# Swapping side chains on a minibinder for an Fe-S-cluster oxidoreductase

The target, an Fe-S-cluster oxidoreductase from Criblamydiaceae (possibly one domain of it): MSNSLKVMDDNPWYHKGLRFKCTGCGKCCGGSPGAVWLSKQDVERISKYLHLSENEFLEKYTHRIDGRLSLKEKENYDCILLVDNQCSIYSIKPRQCTTYPFWNHILASKENWEEAKNFCEGINEEAPLISFEEIQKNL

The starting binder, 63 residues long: NLEEMKRKSFNAATKYIYAKYYGKAAAPYSEKELEKKVKKYKKLLSKEDFDEVMEYAERVISQ

Structure prediction before any mutation:
């Protein structure tokens, strides 16, 4: 394997940190089909926040994709909880959404990060520096 | 050149694997479009190189 495919965990290309701060723009919550995977802890936290029983939350807002629990989508593929281009549960987002953009595929290369920068408003030169150690907490 | 092609194949593979298994938030591309890109590199790379790229991409995503 060439140097361009070296193991990422020895000295990741982002070892000096990355600039990010969520603006709440809602772009990552819609526009294409996909899944927002929910842990049991996500279900518990979100149902309490919405003043629903867990069963009511599961019935109204979730479905299964190949046996895995996900939030539902609207017909236009927006997340079911995206309202007026904002996440209606922003303060208690699922872990998947809270850890964005520090996901394995986005961090897999500088090129993938630059592509995320093109549509995520929070990735910009004015954003605060998120340290390598803090990034790793999201993985 | 070969190293650039491997890098582009790796970038496409990570997006495809992620979109298939982990969700939508950062993937402006459809799974079908990503599958087409990965198949393109499958034809352009040797089988050995393509398989190596795919295995590495799986490891990166599954961390």
């Amino acid at each position: 394997m060439s140097n361009s495919l070296k193991v990422m965990d020895d000295n990741p290309w982002y070892h000096k940190g990355l600039r990010f701060k969520c603006t709440g723009c809602g772009k990552c919550c819609g526009g294409s089909p996909g899944a927002v995977w929910l842990s049991k802890q996500d279900v518990e936290r979100i149902s309490k926040y919405l003043h629903l029983s867990e069963n009511e939350f599961l019935e109204k807002y979730t479905h299964r994709i190949d046996g895995r629990l996900s939030l539902k989508e609207k017909e236009n593929y927006d997340c079911i909880l995206l309202v007026d281009n904002q996440c209606s549960i922003y303060s208690i987002k699922p872990r998947q959404c809270t850890t964005y953009p520090f996901w394995n595929h986005i961090l897999a290369s500088k090129e993938n990060w630059e592509e995320a920068k093109n549509f995520c408003e929070g990735i910009n030169e004015e954003a605060p520096l998120i340290s390598f150690e803090e990034i790793q907490k999201n993985l | 050149n070969l190293e650039e092609m491997k890098r582009k194949s790796f970038n496409a593979a990570t997006k495809y694997i992620y979109a298939k298994y982990y969700g939508k938030a950062a993937a402006p591309y459809s799974e079908k479009e990503l599958e087409k890109k990965v198949k393109k590199y499958k034809k352009l790379l040797s089988k050995e190189d393509f398989d190596e790229v795919m295995e590495y991409a799986e490891r990166v995503i599954s961390q």

The target site combined a loop-rich region, including S32 to W37, E73 and Y77 to C79, with a largely helical stretch from W103 to F119. Structures and changes in binding all came from prediction, with nothing measured at the bench. The starting binder, the first lead, had no reliable placement on the target.

## Round 1: A to G at position 26, A to Q at position 27

These loop swaps gave a predicted gain and became the current lead. The binder now had a pose, with G26 grazing target C28, Y100, W103 and F119, and Q27 brushing S32, H105 and F119. Glycine's flexibility may have helped the loop settle, but neither swap was tested alone.

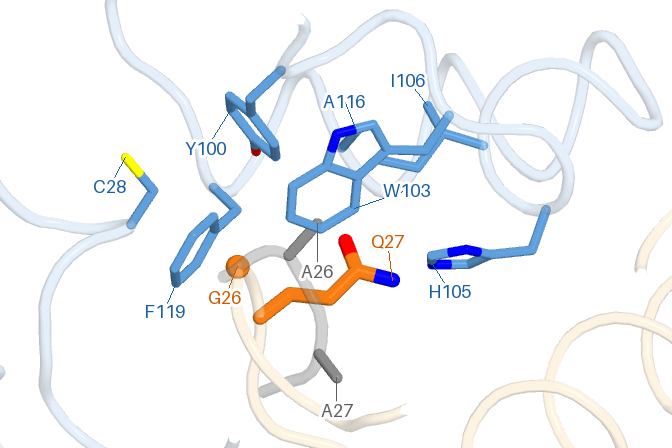
The swaps at 26 and 27 near target C28, Y100, W103 and F119, with old side chains gray, new ones orange and target residues blue. These views use one predicted model apiece and draw its polar contacts as dashes; the text goes by what most predictions agree on, which may be fewer bonds.

## Round 2: K to P at position 24

Computed binding went down sharply. Loop residue K24 had rested against target G34, and with proline no dependable pose remained. Proline restricts the backbone, which this version of the binder may not have tolerated.

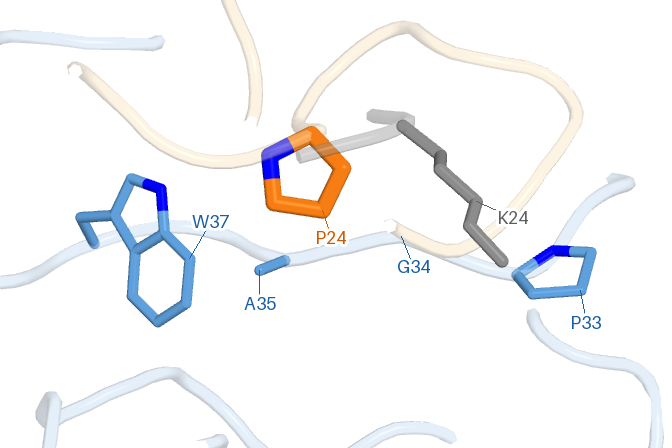
K to P at position 24, near target P33, G34 and W37.

## Round 3: Y to W at position 18, A to R at position 25

The pair brought a large predicted gain and was carried forward. In helix 1, W18 kept tyrosine's packing on target W103 and H105. In the loop, A25 had made only glancing contacts, whereas R25 packed on target C29, G34, V36, E73 and C79, formed a salt bridge with E73 and hydrogen-bonded to the A35 and Y77 backbones.

Binder Y29 and V60 picked up target E115 and A108, respectively, while Y56 left the target's N-terminus. Arginine's reach and charge offer a plausible explanation, though tryptophan may have contributed.

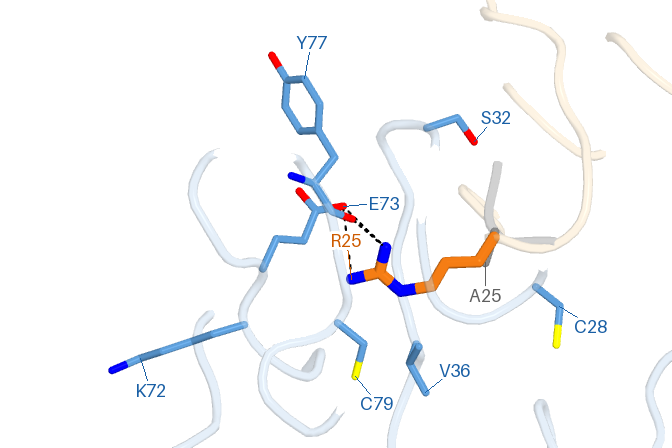
A to R at position 25, near target V36, E73, Y77 and C79.

## Round 4: K to P at position 24, K to M at position 37

This variant came out far behind in the prediction. K24 had by now been lying against target W37, Q96 and W103, while binder K37, in helix 2, had no lasting contact. The pose became uncertain, possibly through the loss of K24's packing.

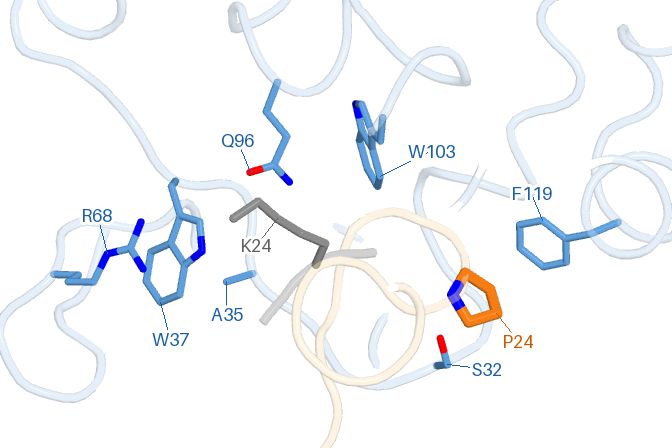
K to P at position 24, laid onto the earlier pose near target W37, Q96 and W103.

## Round 5: N to D at position 11, K to R at position 24

The result was a large predicted loss, with no trustworthy pose. N11, in helix 1, had hydrogen-bonded to target S109 and packed on N112. Aspartate removed its side-chain donor and added charge, while arginine changed the shape at 24. Either could have been responsible.

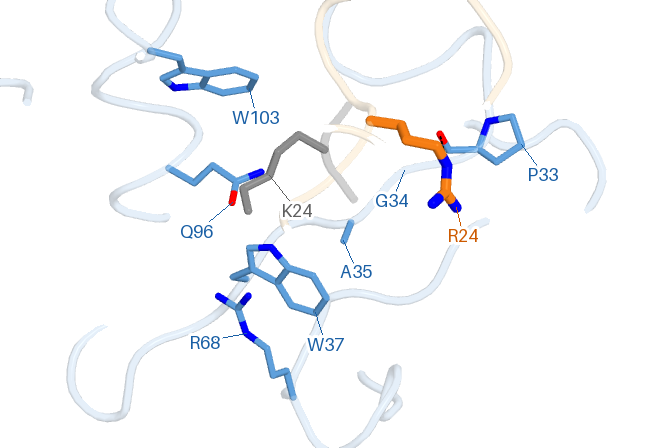
K to R at position 24, near target W37, R68, Q96 and W103.

## Round 6: T to S at position 14, R to Y at position 25

The binder was predicted to bind far worse and could no longer be placed reliably. T14, in helix 1, had packed on target H105 and A108 and hydrogen-bonded to N112. Serine lacks its methyl group, and tyrosine could not replace R25's salt bridge, so both were suspects.

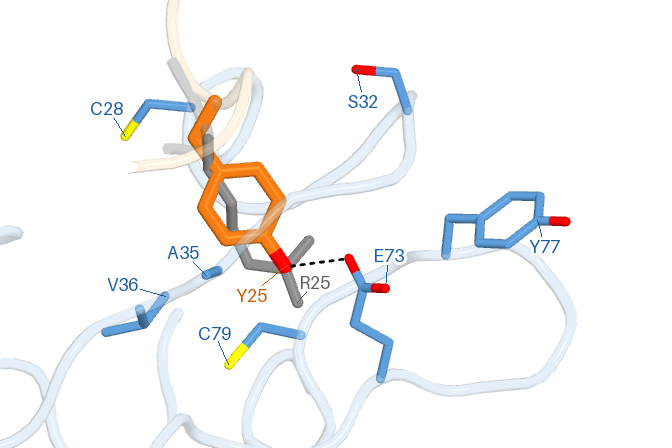
R to Y at position 25, near target V36, E73, Y77 and C79.

## Round 7: K to P at position 24

Alone on the current lead, this swap caused a large predicted loss. K24's packing on target W37, Q96 and W103 gave way to an uncertain pose, so round 4's methionine was not needed to produce that drop.

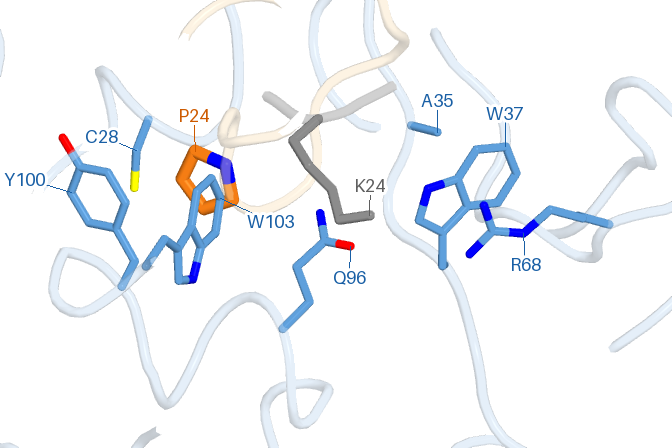
K to P at position 24, laid onto the earlier pose near target W37, Q96 and W103.

## Round 8: Y to I at position 29

Computed binding fell steeply. Loop residue Y29 had hydrogen-bonded to target E115, but isoleucine, shorter and without a hydroxyl, kept no stable contact. The pose moved, separating binder R25 from G34 and P28 from F119, which suggests that tyrosine helped position the loop.

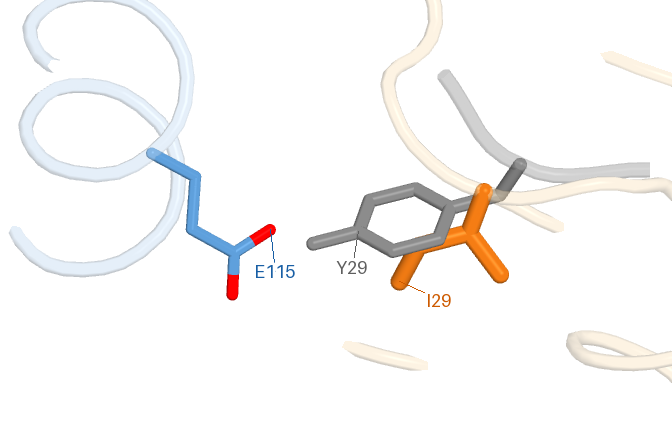
Y to I at position 29, near target E115.

## Round 9: K to P at position 24, Y to E at position 56

Together these came out ahead in the prediction and became the current lead. P24 packed on target P33 in place of lysine's partners. In helix 3, Y56 had lacked a steady contact, and E56 only skimmed target V7. Binder Y22 gained a backbone hydrogen bond with A35 and packing on W37 and Q96, but lost its hydrogen bond to W37. R25 also left V36, and V60 left A108.

Proline alone had been a predicted loss on the same lead, so E56 apparently changed its effect. The contacts did not reveal how.

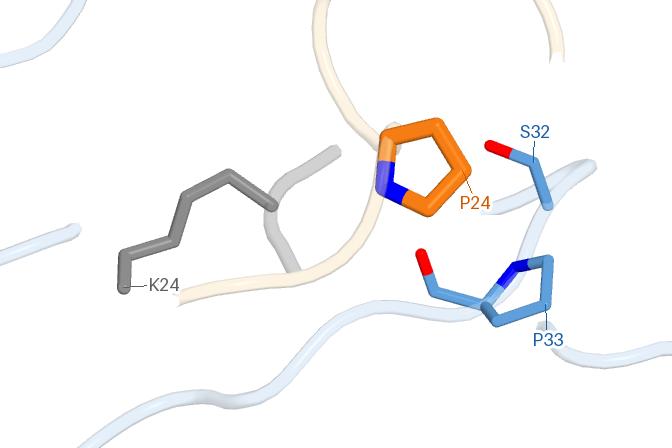
K to P at position 24, with the old binder laid onto the new pose near target S32 and P33.

## Round 10: K to E at position 15, Q to L at position 63

A large predicted loss followed. K15, in helix 1, had formed a salt bridge with target E115. Glutamate still packed on N112 but put two negative charges close together, the likeliest cause. Terminal L63 lost glutamine's faint contact with N104, and binder R25 and G26 lost contacts too.

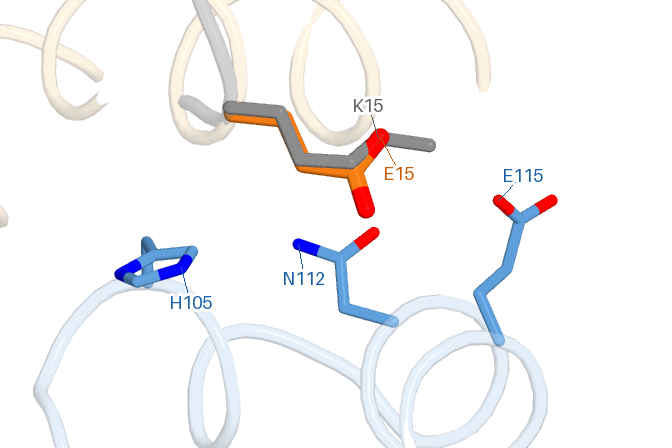
K to E at position 15, near target N112 and E115.

## Round 11: F to N at position 10, Q to K at position 27

The pair was predicted to bind much worse, leaving no credible pose. F10, in helix 1, had packed on target A108, whereas Q27 had only brushed F119. Losing that hydrophobic ring may have mattered, though the added charge at 27 could not be excluded.

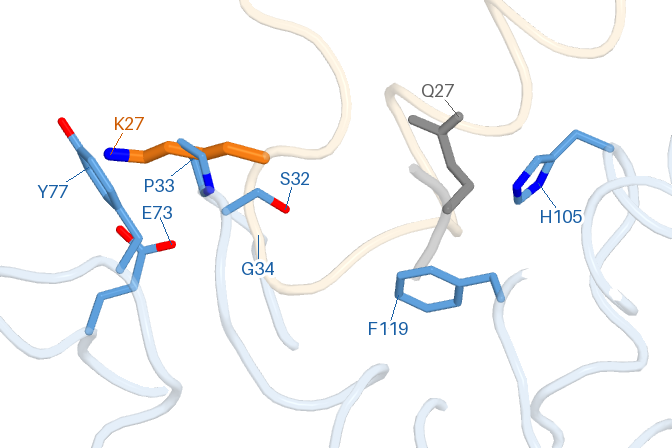
Q to K at position 27, laid onto the earlier pose near target S32, H105 and F119.

## Round 12: F to H at position 10, P to D at position 28

Computed binding dropped heavily, and the placement became unreliable. F10 on target A108 and loop residue P28 on F119 had both been nonpolar contacts. More polar replacements probably suited them poorly, but their effects were not separated.

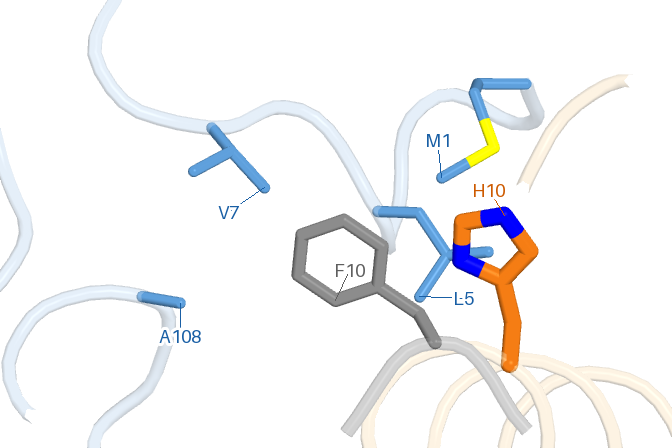
F to H at position 10, laid onto the earlier pose near target L5, V7 and A108.

## Round 13: R to V at position 25

This swap came out far behind in the prediction. R25 had packed on target C28 to G30, G34 and C79, hydrogen-bonded with S32, P33, G34 and Y77, and paired with E73. Short, uncharged valine reached only G34 and W103, and binder P24 lost P33. As a single swap, this was the clearest evidence for arginine here.

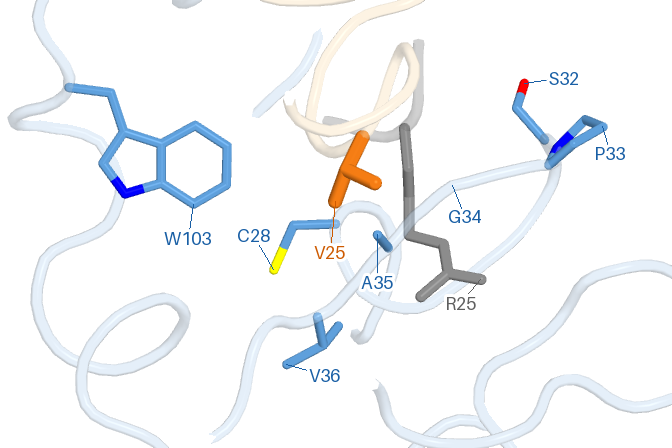
R to V at position 25, near target S32, P33, G34 and W103.

## Round 14: Y to E at position 21, R to E at position 25

The predicted loss was large, and no convincing pose survived. Y21, in helix 1, had only grazed target W37. Reversing the charge of R25, the partner of acidic E73, was probably the greater disruption.

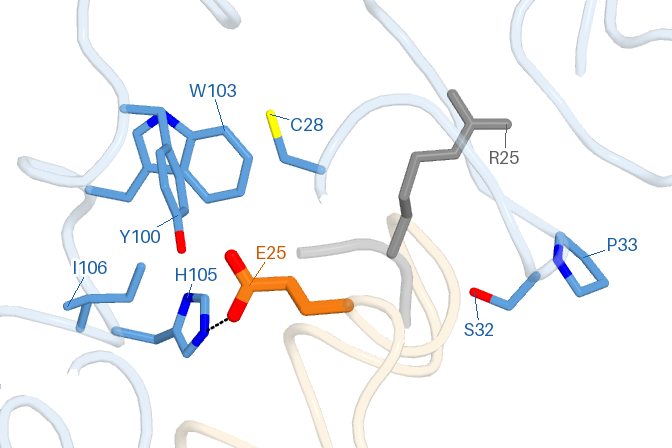
R to E at position 25, near target C28, S32, P33 and W103.

## Round 15: Y to N at position 22

Computed binding went up, and this became the current lead. At the end of helix 1, N22 kept the backbone hydrogen bond with target A35 and traded tyrosine's packing on W37 and Q96 for a hydrogen bond to W37. A small polar side chain seemed the better fit.

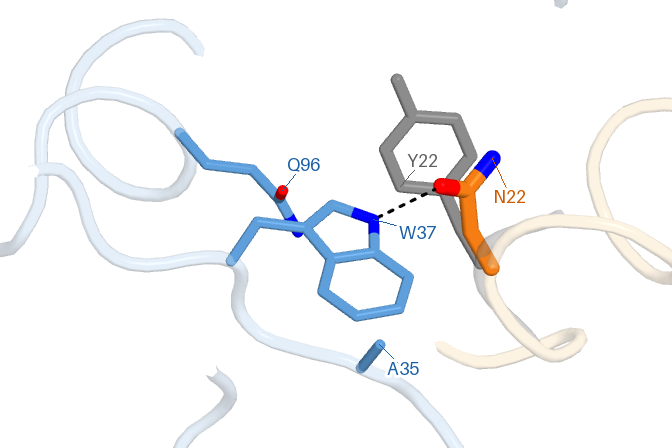
Y to N at position 22, near target A35, W37 and Q96.

## Round 16: K to H at position 8, N to F at position 22

This variant was predicted to bind far worse, with its pose in doubt. K8, in helix 1, had made no persistent contact. Phenylalanine could not form N22's side-chain hydrogen bond to target W37, although tyrosine had been tolerated here and H8 may have shared the blame.

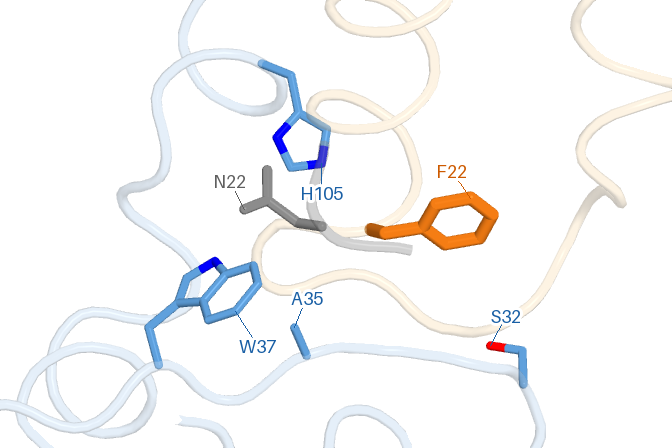
N to F at position 22, laid onto the earlier pose near target A35 and W37.

## What the target wants from a binder

The best design came from round 15, retaining the swaps of rounds 1, 3 and 9. It had a confident modelled interface and was predicted to bind far better than the start.

Its sequence: NLEEMKRKSFNAATKYIWAKYNGPRGQPYSEKELEKKVKKYKKLLSKEDFDEVMEEAERVISQ

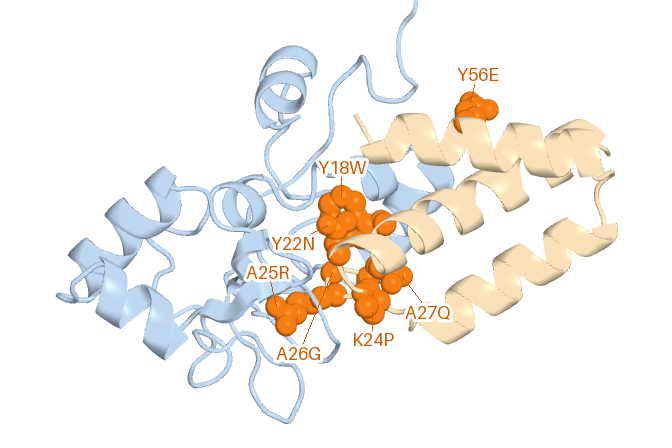
The final complex, with the target pale blue, the binder pale orange and side chains that differ from the start as orange spheres.

The predictions favored a binder loop with long, positive R25 reaching target E73 and nearby backbone, and Y29 against E115. Around them, P24 met P33, G26's backbone bonded to Y100, and P28 covered F119. Small, polar N22 suited W37.

Along helix 1, the favored design placed hydrophobic F10 on target A108, polar N11 and T14 by S109 and N112, positive K15 opposite E115, and aromatic W18 on W103 and H105. These preferences were less certain, because those positions changed only in paired swaps. Helix 3 added V60 and I61 at target N104 and H105.

The predictions argued against replacing R25 or Y29, placing acids opposite target E73 or E115, and, more tentatively, making binder positions 10 and 28 polar. Proline at 24 was favored only alongside E56, so a swap's value depended on the rest of the binder.